Client: A tyrosine shares a helical face with two phenylalanines on my target, a tail assembly chaperone. I have an antibody Fv modelled against that aromatic patch.

The target is: MAKKFSIKRDPTFKATVNLPSPGQEPVPVEFTFKWMDRKELTKFNDDRYQFFVTKVPDYAKEEGVTGIDVAQFVIDYEVPQLRAIIAGWDIEEEFNDENLQALVEAGSELPAAIVNGYLASYDKAREGN

The starting antibody is: VH: EVQLQQSGAELVKPGASVKLSCTASGFTYTNYWMHWVKQRPEKGLEWIGRIKIDNGVTKYDPKFQDKATITADTSSNTAYLQLSSLTSEDTAVYYCAGSVSLWFQYWGQGTTLTVSS VL: DIQMTQSPASLSASVGETVTITCRASGNISFFLAWYQQKQGKSPQLLVYNAATLKDGVPSRFSGSGSGTQYSLKINSLQPEDFGSYYCQHNDEYPFTFGGGTKLEIK

Modelled complex:
């Protein structure tokens, strides 16, 4: 009958993310995400903040570093970042390392949408009533 | 299909200078980095520095800043490592390594440098 | 400078065993860690980059993991061709330092 709340969480959960595409309506995609507890999620967010607020601007200021170099620097971070939170996806291509790399390279808006959808799933659970 | 070919072994006297070379083929663009790595049996791998092939911009490990000078010739896709004021501590195998990102995807065969009186 | 502490320095194992090599960085390197294999008399070869991404052609028995300051390379079902030396390296900030290496010997 009624489902009892348990302190023990499933290691994964599903959420729908609207993936943007230039010139087209966003496409809803179901992701299977890896659950993080409070301390894990805080560490994840702190690491992201330090990378984008400190490390990227510092790298971009280096002599001889071009826009392509900065883009690759960000890609090199975003791939393992997404691997840390994604356990599966409902995208035409199979979920594997090659296709994860291709997704991140396809557009900067895609990793951002996925991470935002991941984080928003925690806020929705808090606000659901 | 990317290949890095290094210059041959060197035997030099203390106090001299030497210039090692590394020629790349198979890169589609010149927007890549060439790194130099030193290997002594007791010390493992040591990163010396890198150069951006298309614009000549370099970075060095501070330990090598007064020892090593890295240059490049973009037209020939060749990077150079010049080592000055040679001592027995400079006896090592020197590798070049190429990267499009931060990772050393391609390695040359190594150049053995022997500094002997 | 970020220092890489790699352990163990040497390791003996039998064919078919699983081994793990670890690297600890003195500061957060944000997944900017690679693993290299060097067989005796040969150049180093890239195995893993960005902490966990296998280079094309590397057997799936190799896996990388970790984040922040702690990273590992795991070799499942060890094969005779896997012996040699293994090095981690960070590329987070200059200088790009290597770990001290692990010599893997097969019994």
């Amino acid at each position: 009958m009624a489902k009892k709340f348990s302190i023990k969480r499933d290691p994964t959960f599903k959420a729908t993310v609207n993936l943007p595409s230039p010139g087209q309506e966003p496409v809803p995609v179901e992701f299977t995400f890896k659950w993080m507890d409070r301390k894990e999620l805080t560490k994840f967010n702190d690491d992201r903040y330090q990378f984008f607020v400190t490390k990227v601007p510092d790298y971009a200021k280096e002599e001889g570093v071009t826009g392509i170099d900065v883009a690759q620097f960000v890609i090199d971070y975003e791939v393992p970042q997404l691997r840390a939170i994604i356990a599966g996806w409902d995208i035409e291509e199979e979920f594997n390392d090659e296709n994860l790399q291709a997704l991140v390279e396809a557009g900067s808006e895609l990793p951002a949408a996925i991470v935002n959808g991941y984080l928003a799933s925690y806020d929705k659970a808090r606000e659901g009533n | 299909e990317v290949q890095l070919q290094q210059s041959g072994a060197e035997l030099v006297k203390p106090g001299a200078s030497v210039k090692l070379s590394c020629t790349a083929s198979g890169f589609t663009y010149t927007n890549y980095w060439m790194h130099w790595v030193k290997q002594r049996p007791e010390k493992g791998l040591e990163w010396i520095g890198r150069i951006k092939i298309d614009n000549g911009v370099t970075k060095y490990d501070p330990k090598f800043q007064d020892k090593a000078t890295i240059t490049a010739d973009t037209s020939s896709n060749t990077a150079y490592l010049q080592l000055s004021s040679l001592t027995s501590e400079d006896t090592a195998v020197y590798y070049c390594a190429g990267s499009v990102s931060l990772w050393f995807q391609y390695w040359g065969q190594g150049t053995t440098l022997t500094v002997s009186s | 400078d970020i220092q890489m502490t790699q352990s163990p320095a040497s390791l003996s194992a039998s064919v078919g065993e699983t081994v793990t090599i670890t690297c600890r960085a003195s500061g957060n390197i944000s997944f900017f860690l690679a693993w290299y294999q060097q067989k005796q008399g040969k150049s180093p070869q890239l195995l893993v980059y960005n902490a966990a991404t296998l280079k094309d052609g590397v057997p799936s028995r190799f896996s990388g993991s970790g984040s922040g300051t702690q990273y590992s390379l795991k070799i499942n079902s060890l094969q005779p061709e896997d012996f040699g030396s293994y090095y981690c390296q960070h590329n987070d900030e200059y200088p790009f330092t290597f770990g001290g290496g692990t010599k893997l010997e097969i019994k």

Consultant: That is the target's Tyr77, alongside Phe51 and Phe73, and the light chain covers much of the patch. I number each chain sequentially, not by an antibody scheme. Every structure here is computed, and every verdict on binding comes from a prediction about the interface, not a measurement.

Client: What does light Ala52 to Phe do, in CDR-L2?

Consultant: Predicted binding is about the same. Alanine rests against the target's Arg83, and the ring reaches Pro80 as well, but light Thr53 loses its hydrogen bond to Arg83. The gain and loss may cancel. The starting design remains the current lead.

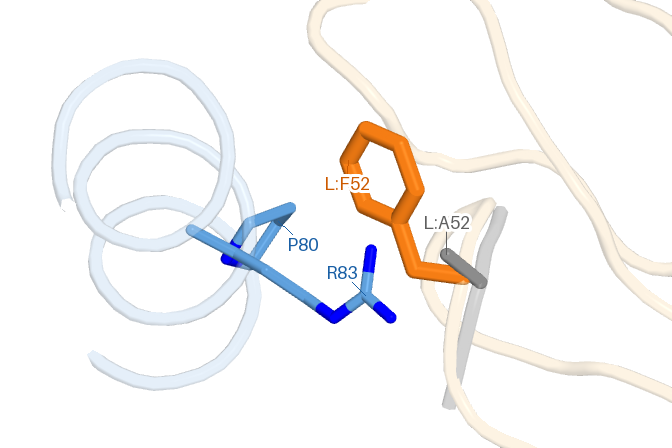
Light Ala52 to Phe beside target Pro80 and Arg83, with the old side chain gray, the new one orange and target residues blue. Dashes in these pictures mark polar contacts in a single prediction; the text follows the consensus of the predictions, so the two can differ.

Client: And light Tyr94 to Leu, in CDR-L3?

Consultant: This mutant is predicted to bind more tightly and becomes the current lead. Tyrosine lies against the target's Glu62 and hydrogen-bonds to it, whereas leucine only grazes it. That bond seems dispensable, though the contacts don't explain the gain.

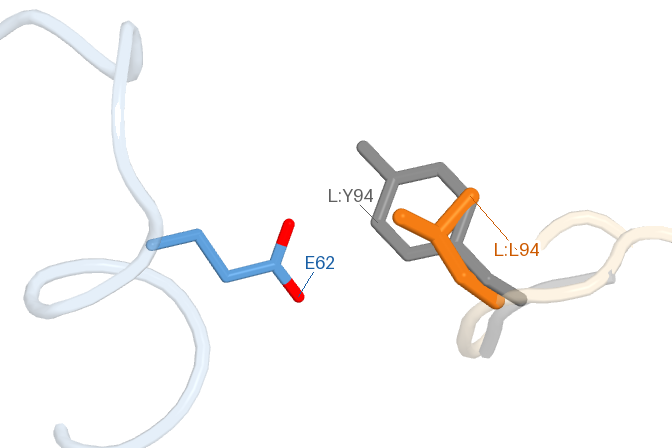
Light Tyr94 to Leu near target Glu62.

Client: How about light Phe32 to Glu, in CDR-L1?

Consultant: The calculation strongly disfavors it, so we keep Phe. The ring nestles against the target's Phe51, Phe73 and Asp76, and with glutamate the complex cannot be placed reliably. Putting a negative charge among aromatic rings and beside an aspartate is probably costly.

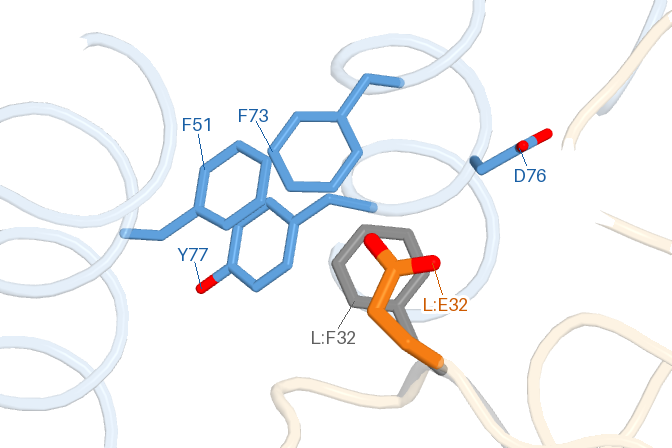
Light Phe32 to Glu with target Phe51, Phe73, Asp76 and Tyr77.

Client: What about light Phe32 to Tyr?

Consultant: Predicted binding is weaker, and Phe stays. Tyrosine keeps the ring's contacts, adds the target's Tyr77 and hydrogen-bonds to the backbone of Phe73. However, light Asn28 loses its hydrogen bond to target Gln50, and light Asn50 its bond to target Asp76. Accommodating the hydroxyl may shift the neighboring loops.

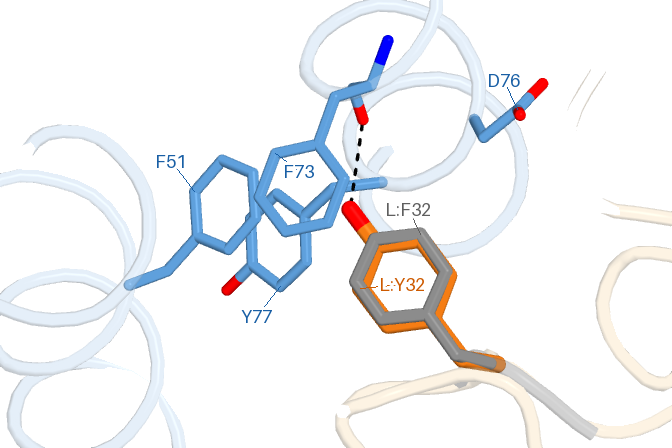
Light Phe32 to Tyr with target Phe51, Phe73, Asp76 and Tyr77.

Client: Over in CDR-H2, what comes of heavy Val57 to Ala?

Consultant: The predicted effect is neutral, leaving the current lead in place. Valine touches the target's loop at Glu63 and Gly64, while alanine reaches only Glu63. Heavy Trp33 picks up contact with target Gly64 and Val65, which may compensate.

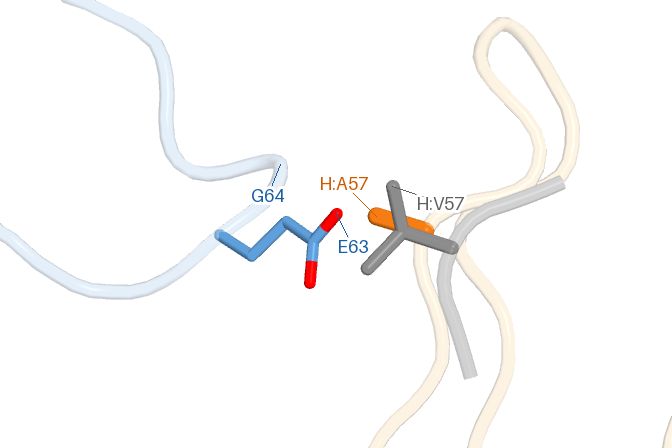
Heavy Val57 to Ala beside target Glu63 and Gly64.

Client: And light Asn28 to Phe, in CDR-L1?

Consultant: That swap is predicted to diminish binding, so it is dropped. Asparagine hydrogen-bonds to the target's Gln50 and, through its own backbone, to Lys55. Phenylalanine makes neither bond and leans on target Asp47 instead. Light Asn50 and heavy Lys52 lose hydrogen bonds too. This polar edge seems better served by an amide than a bulky ring.

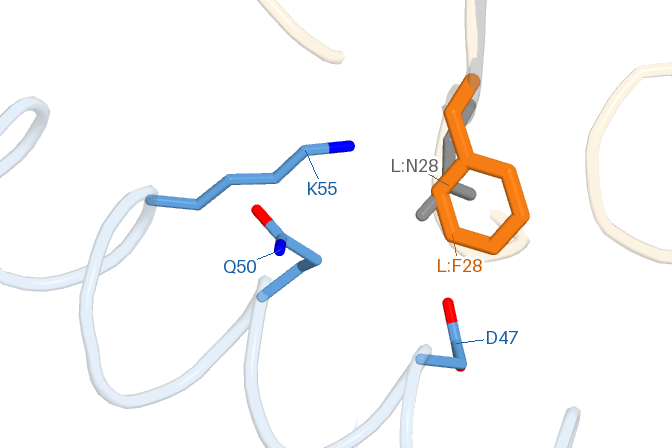
Light Asn28 to Phe with target Asp47, Gln50 and Lys55.

Client: What happens with heavy Ser101 to His, in CDR-H3?

Consultant: The calculation favors it, and this mutant is now the current lead. Histidine keeps serine's contact with the target's Gln72 and adds a hydrogen bond to Asp76. The longer side chain probably helps by bringing a donor within reach of that carboxylate.

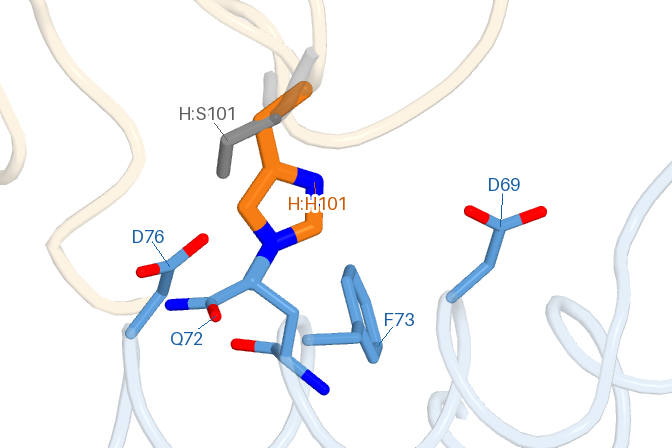
Heavy Ser101 to His with target Asp69, Gln72, Phe73 and Asp76.

Client: And light Asn50 to Phe, in CDR-L2?

Consultant: The predicted effect is strongly negative, and Asn stays. Asparagine sits against the target's Asp76 and hydrogen-bonds to it, while the mutant yields no dependable binding arrangement. A ring there likely crowds the helix and deprives the carboxylate of a partner.

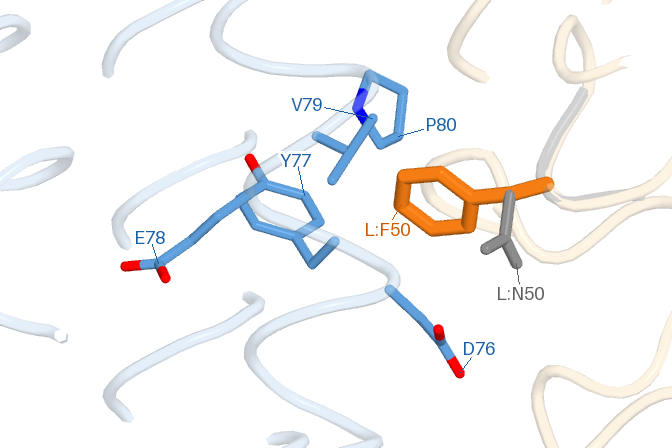
Light Asn50 to Phe, laid onto the earlier design's pose, with target Asp76, Tyr77, Glu78, Val79 and Pro80.

Client: Back in CDR-H3, what about heavy Val100 to Pro?

Consultant: It is predicted to boost binding, so it joins the current lead. Neither residue touches the target consistently. Elsewhere, heavy Asn55 gains a hydrogen bond to the backbone of target Gly64, and heavy His101 loses contact with target Gln72. Proline restricts the backbone and might hold the loop in a useful shape, but the contacts don't settle that.

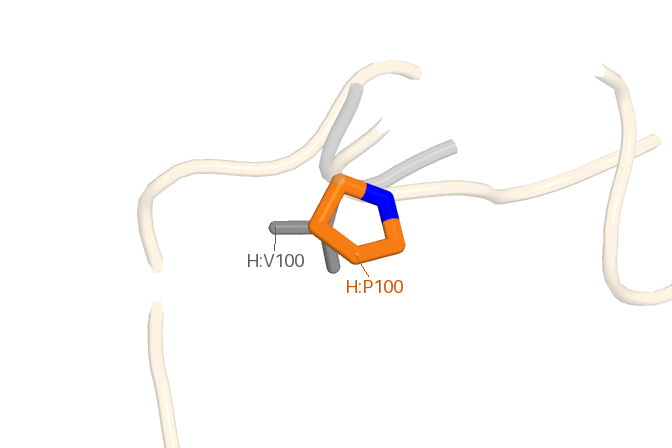
Heavy Val100 to Pro, with no target residue close enough to draw.

Client: How does light Asp92 to Asn fare, in CDR-L3?

Consultant: This mutant is predicted to bind more weakly, so we keep Asp. Its salt bridge with the target's Lys55 gives way to a plain hydrogen bond, and light Ser30 stops resting against that lysine. Since Asp and Asn are nearly the same shape, the charge is probably what matters.

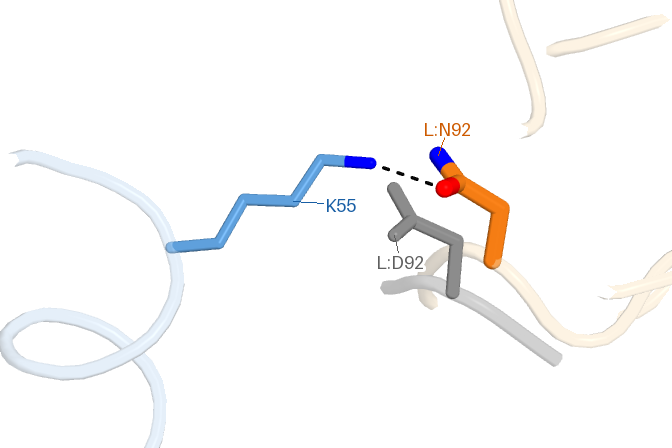
Light Asp92 to Asn beside target Lys55.

Client: And light Phe31 to Leu, in CDR-L1?

Consultant: Predicted binding is much weaker, and the swap is set aside. The ring spans the target's Tyr77, Pro80 and Gln81, but leucine holds no lasting contact. Light Asn28 also loses its bonds to target Gln50 and Lys55, although heavy His101 gains contacts. Being hydrophobic seems insufficient here without the ring's reach and flat face.

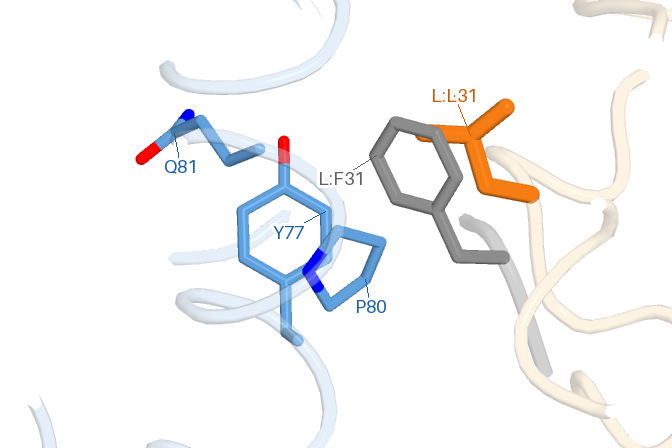
Light Phe31 to Leu with target Tyr77, Pro80 and Gln81.

Client: Suppose light Phe31 to Leu comes with light Ala52 to Leu?

Consultant: The pair is heavily disfavored by the calculation, and neither is kept. Light Leu52 makes a backbone hydrogen bond to the target's Arg83, where alanine simply touches it. Light Leu31 again fails to engage, and light Asn28 and Ser30 lose hydrogen bonds. The Phe31 swap alone does similar damage, so the second swap offers no evident rescue.

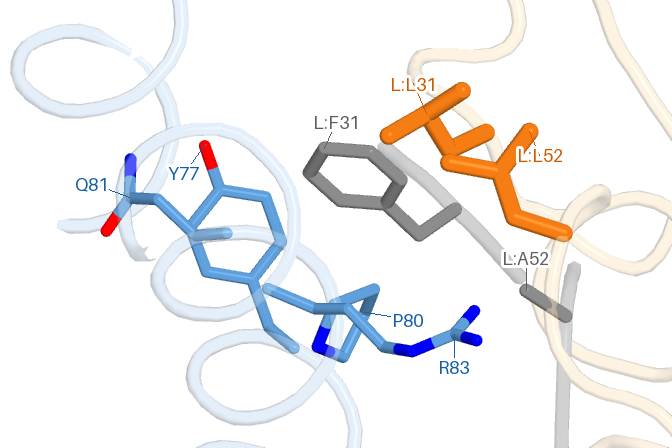
Light Phe31 to Leu and light Ala52 to Leu with target Tyr77, Pro80, Gln81 and Arg83.

Client: What about light Thr53 to Leu, in CDR-L2?

Consultant: Predicted binding hardly moves, so the current lead stands. Threonine's hydrogen bond to the target's Arg83 is replaced by leucine's contact with Val79 and Asp97, and light Asn50 now touches target Pro80. It looks like an even trade of polar bonding for packing.

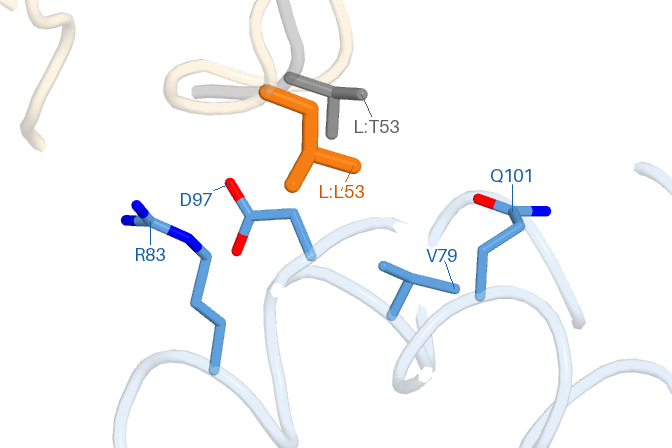
Light Thr53 to Leu with target Val79, Arg83, Asp97 and Gln101.

Client: And heavy Trp103 to Phe, in CDR-H3, together with light Thr53 to Leu?

Consultant: The predicted effect is positive, and both enter the current lead. Light Leu53 again trades the target's Arg83 for Val79 and Asp97. Heavy Trp103 presses against target Asp76, whereas Phe only brushes it, and heavy His101 regains its contact with target Gln72 and its bond to Asp76. The smaller ring may give the histidine room. Since the light swap is neutral alone, the heavy one appears to matter, though it may need its partner.

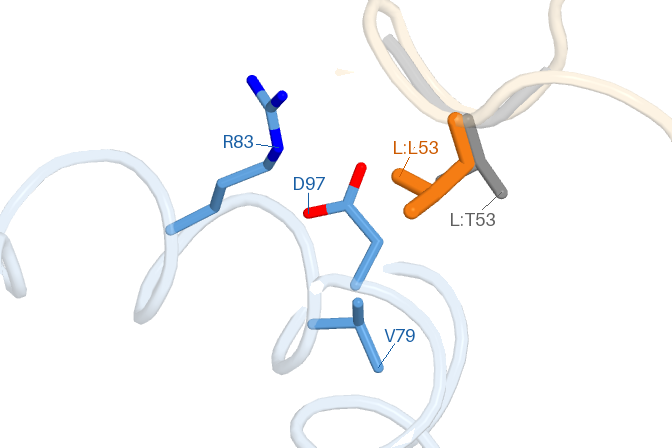
Light Thr53 to Leu with target Val79, Arg83 and Asp97.

Client: What does heavy Lys59 to Arg do, in CDR-H2?

Consultant: The calculation shows no real preference, so Lys stays. Lysine only skims the target's Glu63, while arginine forms a salt bridge with Glu62. Water competes for charged groups at an interface's edge, which may be why the bridge earns so little.

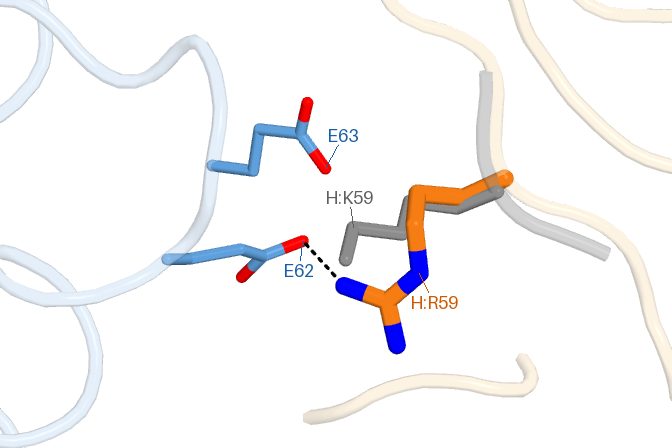
Heavy Lys59 to Arg near target Glu62 and Glu63.

Client: How about light Phe32 to Trp?

Consultant: It is predicted to diminish binding sharply, and we keep Phe. In the current lead, that ring meets the target's Phe51, Phe73 and Tyr77. Tryptophan keeps the latter two and touches Asp76, but loses Phe51. Light Asn28 and Ser30 also lose their bonds to target Lys55, suggesting that the larger ring displaces CDR-L1.

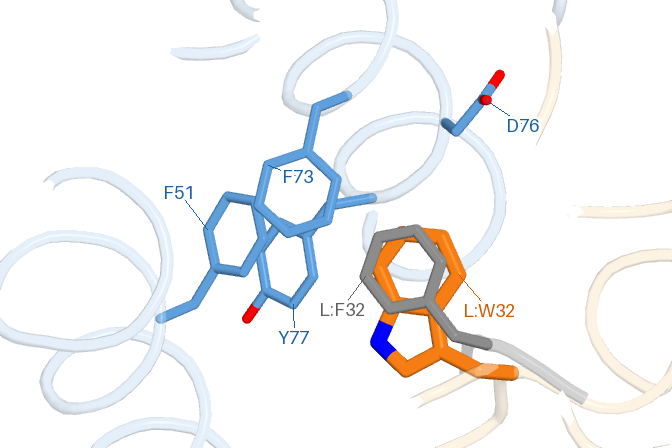
Light Phe32 to Trp with target Phe51, Phe73, Asp76 and Tyr77.

Client: And light Phe32 to Ile with light Ala52 to Tyr?

Consultant: This mutant is predicted to bind far more weakly, and neither swap is kept. Isoleucine retains only the target's Tyr77, losing both phenylalanines, while light Tyr52 touches target Arg83 much as alanine does. Light Asn28 and Ser30 again lose hydrogen bonds. I suspect position 32, given the other mutants there, but neither swap appears alone.

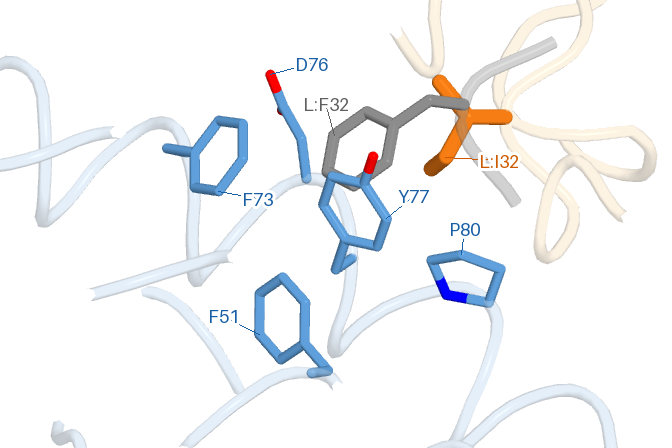
Light Phe32 to Ile with target Phe51, Phe73, Asp76, Tyr77 and Pro80.

Client: Which design comes out best overall?

Consultant: The one carrying heavy Val100 to Pro, Ser101 to His and Trp103 to Phe, with light Thr53 to Leu and Tyr94 to Leu. Its predicted binding is much stronger than the starting antibody's, and its interface is modelled with confidence.

Its sequence is: VH: EVQLQQSGAELVKPGASVKLSCTASGFTYTNYWMHWVKQRPEKGLEWIGRIKIDNGVTKYDPKFQDKATITADTSSNTAYLQLSSLTSEDTAVYYCAGSPHLFFQYWGQGTTLTVSS VL: DIQMTQSPASLSASVGETVTITCRASGNISFFLAWYQQKQGKSPQLLVYNAALLKDGVPSRFSGSGSGTQYSLKINSLQPEDFGSYYCQHNDELPFTFGGGTKLEIK

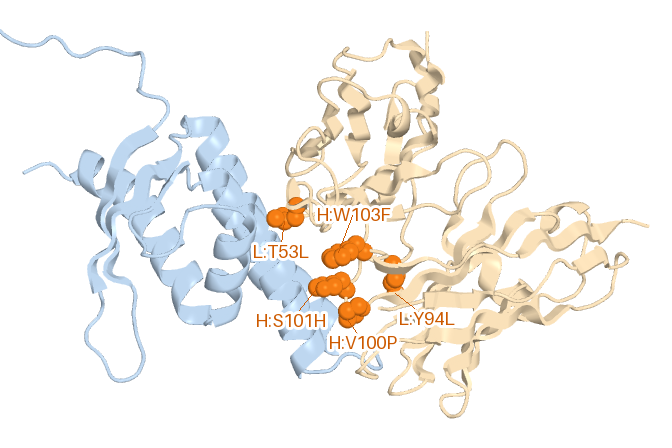
The whole final complex, with the target pale blue, the antibody pale orange and side chains that differ from the start as orange spheres.

Client: So what does this target want from a binder?

Consultant: The predictions favor two phenylalanines at the center: light Phe31 over the target's Tyr77, Pro80 and Gln81, and light Phe32 against its Phe51, Phe73 and Tyr77. Around them, they favor matched polar partners: light Asn28 for target Gln50, a negative charge at light 92 for target Lys55, and donors at light Asn50 and heavy His101 for target Asp76.

Proline at heavy 100 and leucine at light 94 are favored despite little or no direct contact, as is Phe at heavy 103 paired with Leu at light 53. Light 52 and heavy 57 and 59 look more tolerant. The predictions argue against replacing either central phenylalanine, even with another aromatic at light 32, against putting bulky rings at light 28 or 50, and against neutralizing light Asp92.